# Design review: a minibinder for MbtH

The target is an MbtH protein from Streptomycetaceae, a member of a family of small partners of nonribosomal peptide synthetases.

Target sequence: MTVEDTRWSVVINDEEQYSIWAAGRDVPVGWRIVRVDGVDVEGSREDCLAHIERVWTDMRPKSLRDRLARRAEAEARQSAARPSAS

Starting binder, 91 residues: EEEEEEEEEELEELIAELQREERELTIVMGELMEEDDEEAEELRRRVEELILEIKELIAIMRKRNIPPELAEGMAEIVLRRVNRFIRARRR

Predicted structure:
Amino acid sequence: MTVEDTRWSVVINDEEQYSIWAAGRDVPVGWRIVRVDGVDVEGSREDCLAHIERVWTDMRPKSLRDRLARRAEAEARQSAARPSAS
Amino acid sequence: EEEEEEEEEELEELIAELQREERELTIVMGELMEEDDEEAEELRRRVEELILEIKELIAIMRKRNIPPELAEGMAEIVLRRVNRFIRARRR
């Protein structure tokens, strides 16, 4: 029987990055509790970490992903706008 | 101020741990570069993704004031993914 060990919540920031935070403490600015089907994701430390491993499959920060997408788009535009000159 | 120094030390320890894993992945990448099959190519892409994620996390830790407790949680996820990858390759 699992008794009152520290409970944890899964938290997420605006970069779509995940972490854990002790339940019952105010979540730091910039982070919020993850909810699945309207229910906060919380439990043991291991349960929270296992949840994150399942759902956070692309760990690149959102801002990086956006920059890489813009770079790839710019390179495609350069290739289309400036064909290989010979 | 004094809290800032302790937070910097905790973050630097996390960064050092991540850098050790990045170095280990770089060694694995070197081994994979000597192989030509499609399995090796897929593994190289996986390693590149893990290395990139480590580098981006380190950059965030150095440029943003992420509380060390949250940074530790983020790092633990990355380290678990690296460990799982290395175990899948274990000889």

The site spans the target's strands around S19 and W21, the helix bearing R45 and E53, and the loop from W56 to P61. The binder meets it with its second and third helices.

All structures and binding outcomes here are computed, not measured. Each candidate mutates the template, the best binder so far, and is compared with it.

## 1. L52F

Binder L52, in helix 2, has no steady target contact. The variant's predicted grip neither tightens nor loosens. F52 lies against target R60, apparently to little effect, and the template stands.

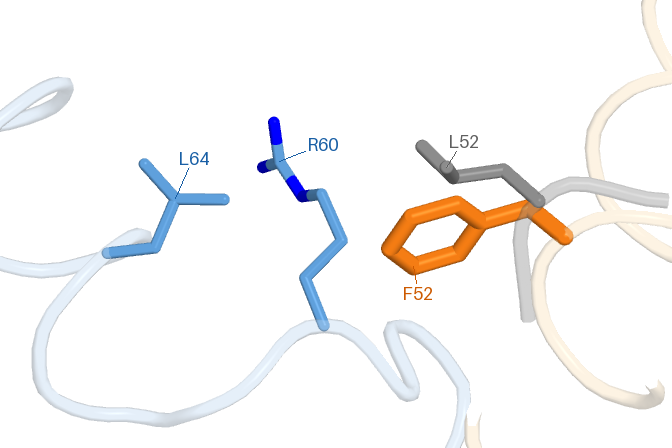
L52F near target R60 and L64, with the old side chain gray, the new one orange and target residues blue. The close-ups each come from a single predicted structure, whose polar contacts are dashed; the description keeps to bonds found in a majority of the models.

## 2. L70F

Binder L70, in helix 3, hydrogen-bonds to the backbone of target S19 and nestles among S19, W21, P28 and W31. Predicted affinity declines sharply. F70 keeps these contacts and adds target V11 and I20, but binder E69 loses target W21. The ring may be too bulky to seat without disturbing its neighbors. L70 stays.

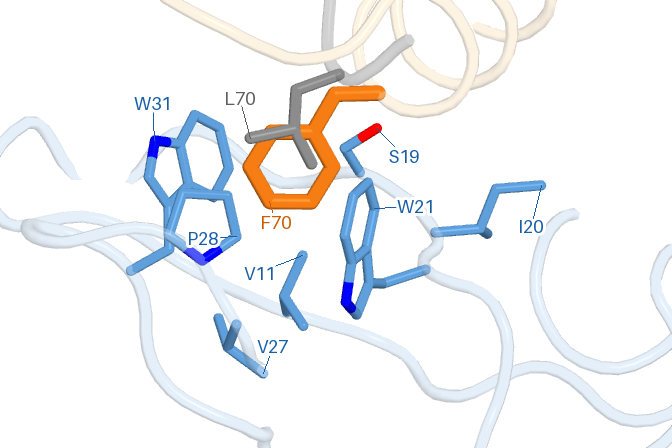
L70F among target S19, W21, P28 and W31.

## 3. E69K/M74L

In helix 3, binder E69 rests on target W21, and M74 on target Q17 and W31. The pair is predicted to be detrimental to binding. K69 sits near the like charge of target R25. L74 trades target Q17 for W56 and a backbone hydrogen bond with S19, while binder P67 reaches target P28. Repulsion is a plausible cause, but neither mutation is isolated, and both are dropped.

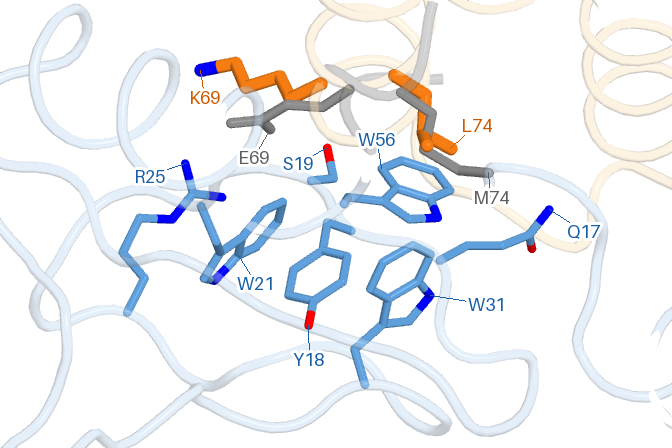
E69K/M74L near target Q17, W21, R25, W31 and W56.

## 4. L70F/R81D

Binder L70 occupies the pocket by target W21 and W31; R81, further along helix 3, hydrogen-bonds to the target's W56 backbone and leans on M59. The modelled grip loosens greatly. No reliable bound arrangement emerges, so contacts cannot be read. L70F is damaging alone, leaving the share of R81D unknown. Neither is kept.

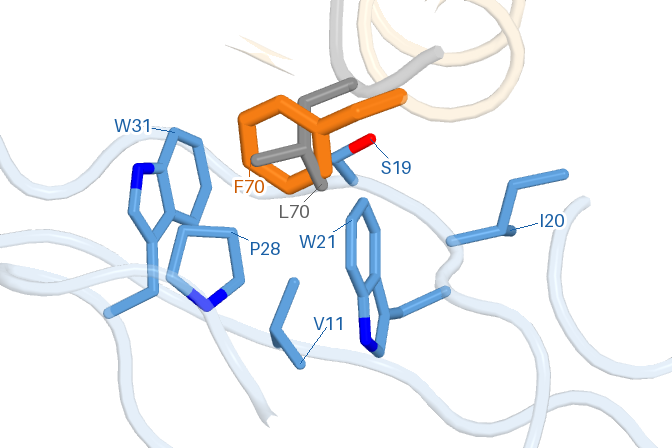
L70F beside target S19, W21, P28 and W31.

## 5. R91Q

Binder R91, the C-terminal residue, makes no lasting target contact. Predicted affinity holds steady. Q91 also stays clear of the target, which probably explains the indifference. The template is unchanged.

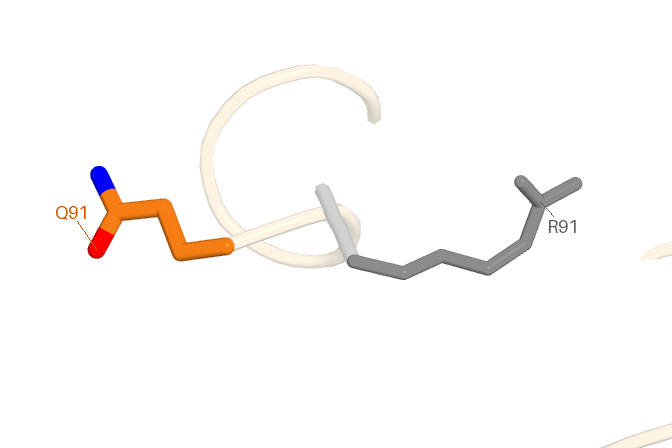
R91Q, with the old binder overlaid on the new pose and no target residue near enough to draw.

## 6. E56Q/R81L

Binder E56, in helix 2, touches target P61 and L64, while R81 bonds to the target's W56 backbone and contacts M59. Together, the mutations are predicted to harm binding. Q56 retains only target P61. L81 lies against target E53 and M59, but its side chain cannot donate a hydrogen bond. Either loss could matter, and the pair is set aside.

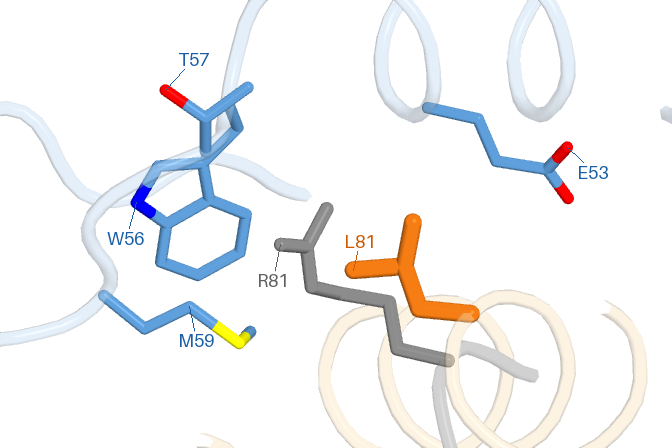
R81L near target E53, W56, T57 and M59.

## 7. I60F

Binder I60, in helix 2, only grazes target Q17 and P61. The variant's predicted grip tightens. F60 settles against target Q17, suggesting that the larger ring fills space isoleucine leaves open. The gain comes despite binder R80 now lying near the positive target R45. This candidate becomes the template.

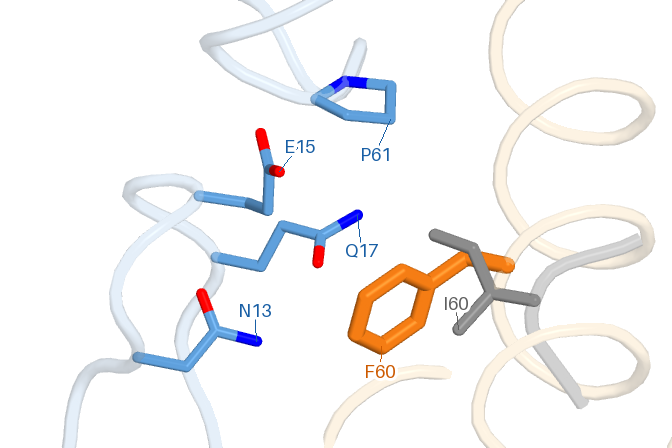
I60F near target N13, E15, Q17 and P61.

## 8. E49R

Binder E49, in helix 2, has no consistent partner on the target. Computed affinity improves. R49 forms a salt bridge with target D58 and lies along target R60. Pairing with the acidic D58 seems to outweigh the like charge of R60. E49R joins I60F in the template.

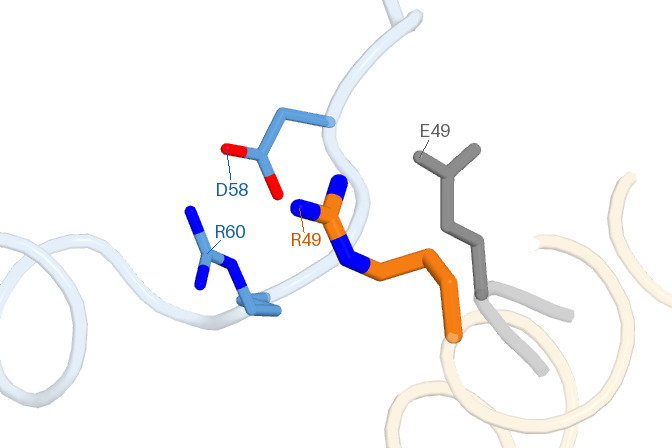
E49R beside target D58 and R60.

## 9. F60Y

Binder F60 rests against target Q17. The mutation is predicted to be neutral for binding. Y60 hydrogen-bonds to target N13 and contacts W31 instead, while binder E53 reaches target R60. The new bond may only repay the cost of taking a hydroxyl out of water. F60 stays.

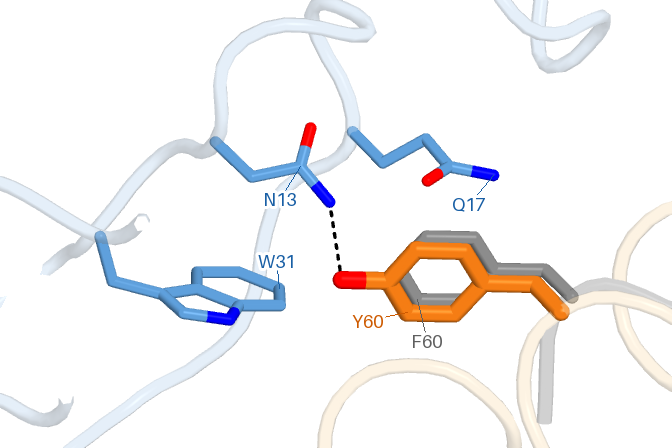
F60Y among target N13, Q17 and W31.

## 10. R81K

Binder R81 now hydrogen-bonds to the backbone of target E53 and W56 and touches M59. The modelled grip is essentially unchanged. K81 bonds to the target's T57 backbone and keeps M59, which binder I77 also picks up. Another long, positive hydrogen-bond donor apparently serves equally well. The template retains R81.

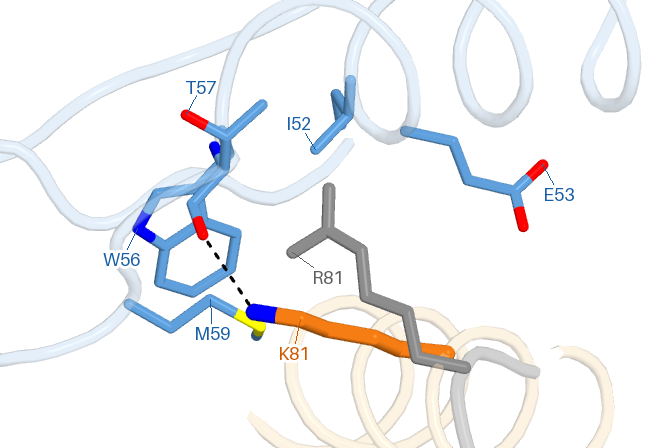
R81K near target E53, W56, T57 and M59.

## 11. R49Y

Binder R49 pairs with target D58 and flanks target R60. Predicted affinity declines. Y49 still touches R60, but the salt bridge is gone, and binder R81 loses its bond to the target's E53 backbone. This suggests that charge matters more here than packing. R49 is retained.

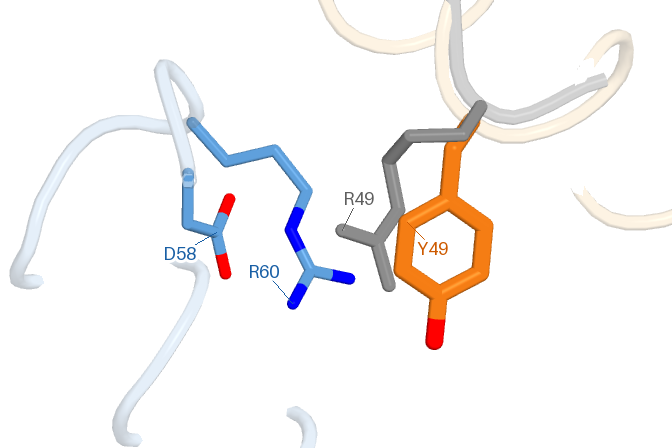
R49Y beside target D58 and R60.

## 12. L70Y

Binder L70 sits among target W21, P28 and W31, with its backbone bond to S19. The mutation is predicted to be strongly detrimental. Y70 keeps the same partners, so the contacts do not explain the drop. As with phenylalanine, a large ring may strain the fit. The template stands.

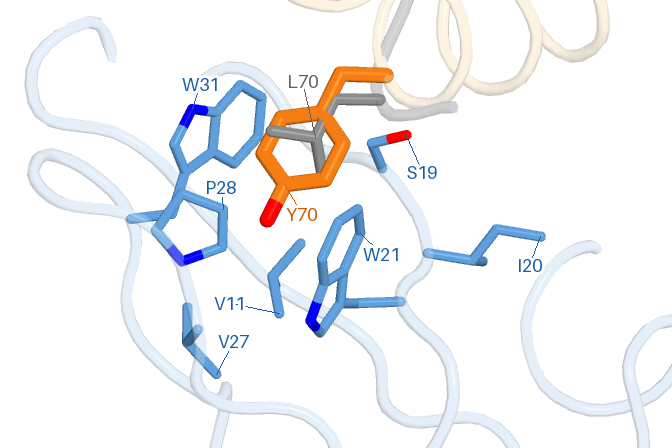
L70Y among target S19, W21, P28 and W31.

## 13. L70V

Binder L70 again starts against target W21, P28 and W31, bonded to S19. The predicted grip neither tightens nor loosens. V70 keeps all but target P28, which binder P67 now covers. The pocket seems to tolerate a smaller aliphatic side chain far better than an aromatic one. Leucine stays.

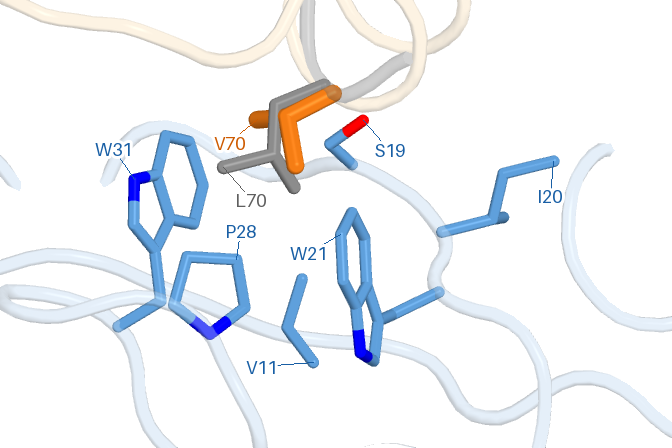
L70V among target S19, W21, P28 and W31.

## 14. L52Y/R80F

Binder L52 now touches target R60; R80, in helix 3, forms a salt bridge with target E46 and lies over L49 and E53. Computed affinity falls. Y52 keeps target R60, F80 keeps only target E53, and binder R81 gains a salt bridge to that glutamate. Losing the E46 pairing is a likely cause, though unproven in a double mutant. Neither mutation advances.

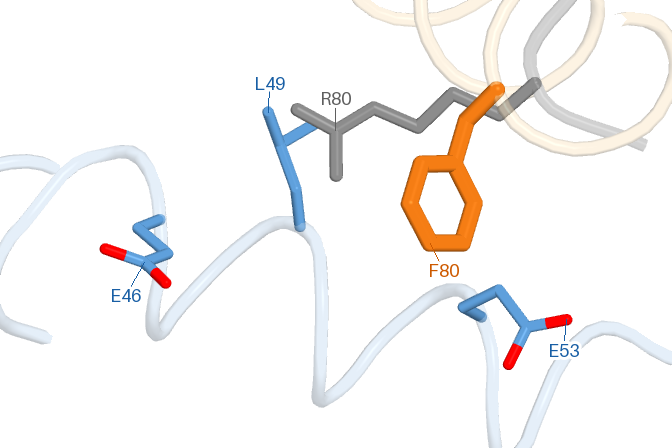
R80F near target E46, L49 and E53.

## 15. R49W/R81F

Binder R49 pairs with target D58 beside R60, and R81 bonds to the target's E53 and W56 backbone beside M59. The combination is predicted to be highly detrimental. W49 touches target R60, which binder L52 loses, and F81 touches target E53 and M59. Packing apparently cannot replace the salt bridge and hydrogen bonds, though the two effects cannot be separated. Both arginines stay.

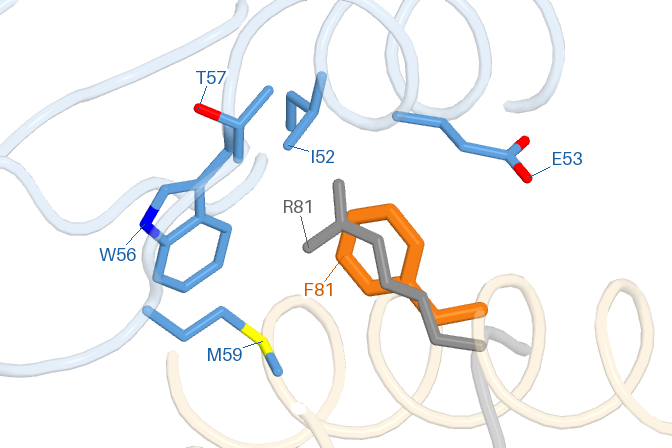
R81F near target E53, W56, T57 and M59.

## 16. E1S/V78L

Binder E1, at the N-terminus, is off the interface, and V78, in helix 3, touches target M59. The predicted grip tightens. S1 makes no steady contact, while L78 remains on M59. Binder I77 shifts from target W56 to M59, and binder R80 stops packing against target L49 and E53. A snugger fit around M59 is plausible, but neither mutation is tested alone. Both enter the template.

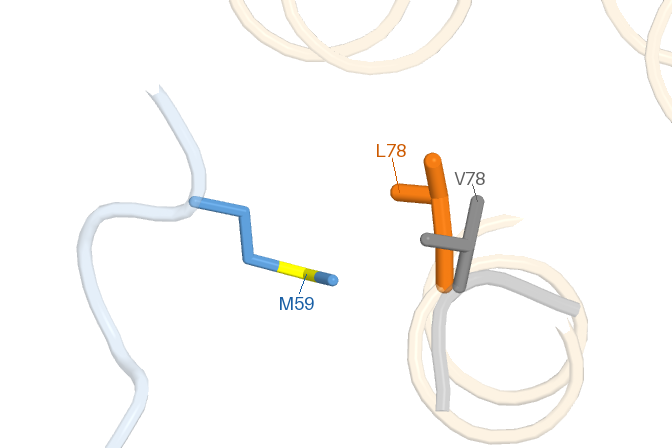
V78L beside target M59.

## 17. L52S/G73A

Binder L52 contacts target R60 and L64, while G73, in helix 3, just brushes target S19 and L49. Predicted affinity holds steady. S52 hardly reaches target R60, A73 meets target I20, and binder L70 adds packing with target S19. The gains and losses may cancel, or all be minor. The template is kept.

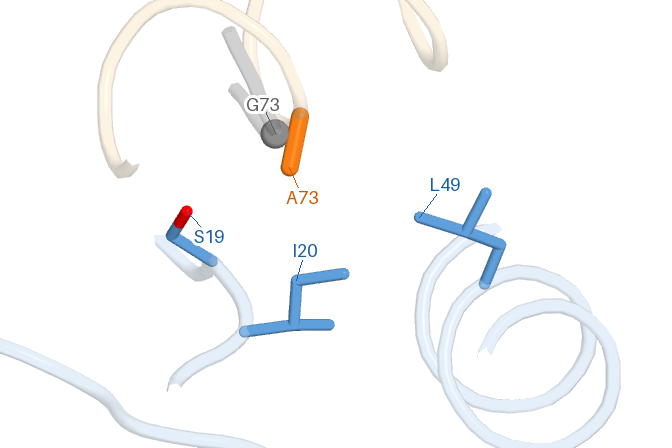
G73A near target S19, I20 and L49.

## The resulting design

The best design carries E1S/E49R/I60F/V78L. It is predicted to bind far better than the starting binder, and its interface is modelled with confidence.

Final sequence: SEEEEEEEEELEELIAELQREERELTIVMGELMEEDDEEAEELRRRVERLILEIKELIAFMRKRNIPPELAEGMAEILLRRVNRFIRARRR

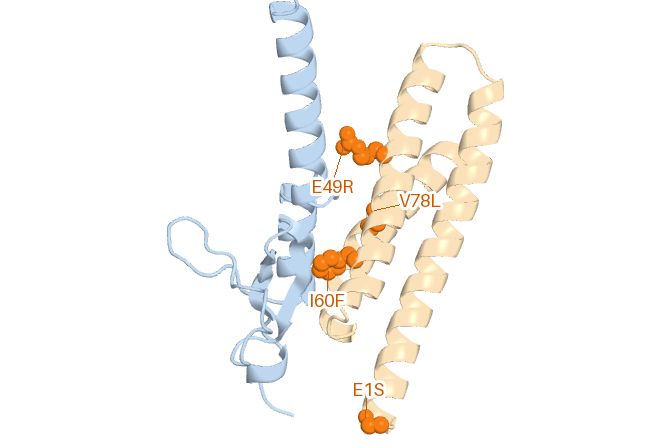
The final complex, with the target pale blue, the binder pale orange and side chains that differ from the start as orange spheres.

## What this target wants

The predictions favor a compact aliphatic residue, leucine or valine, at binder position 70, in the pocket by target W21 and W31. Phenylalanine and tyrosine are to be avoided there, yet either suits binder position 60, near target Q17. Hydrophobic binder residues M74, I77 and L78 cover the patch from target W31 to M59, although their individual contributions are unresolved.

Around this core, the predictions favor arginine at binder position 49, facing target D58, and arginine or lysine at 81, donating hydrogen bonds to the target backbone. The final model also pairs binder R64, E69, E76, R80 and R84 with target E15, R25, R45, E46 and E53, respectively. Candidates that reverse the charge at 69 or put hydrophobic residues at 49, 80 or 81 all lose predicted affinity, though only position 49 is tested that way alone. Binder positions 52 and 91 appear tolerant. Overall, the predictions favor filling spare room while preserving charge pairs and backbone hydrogen bonds.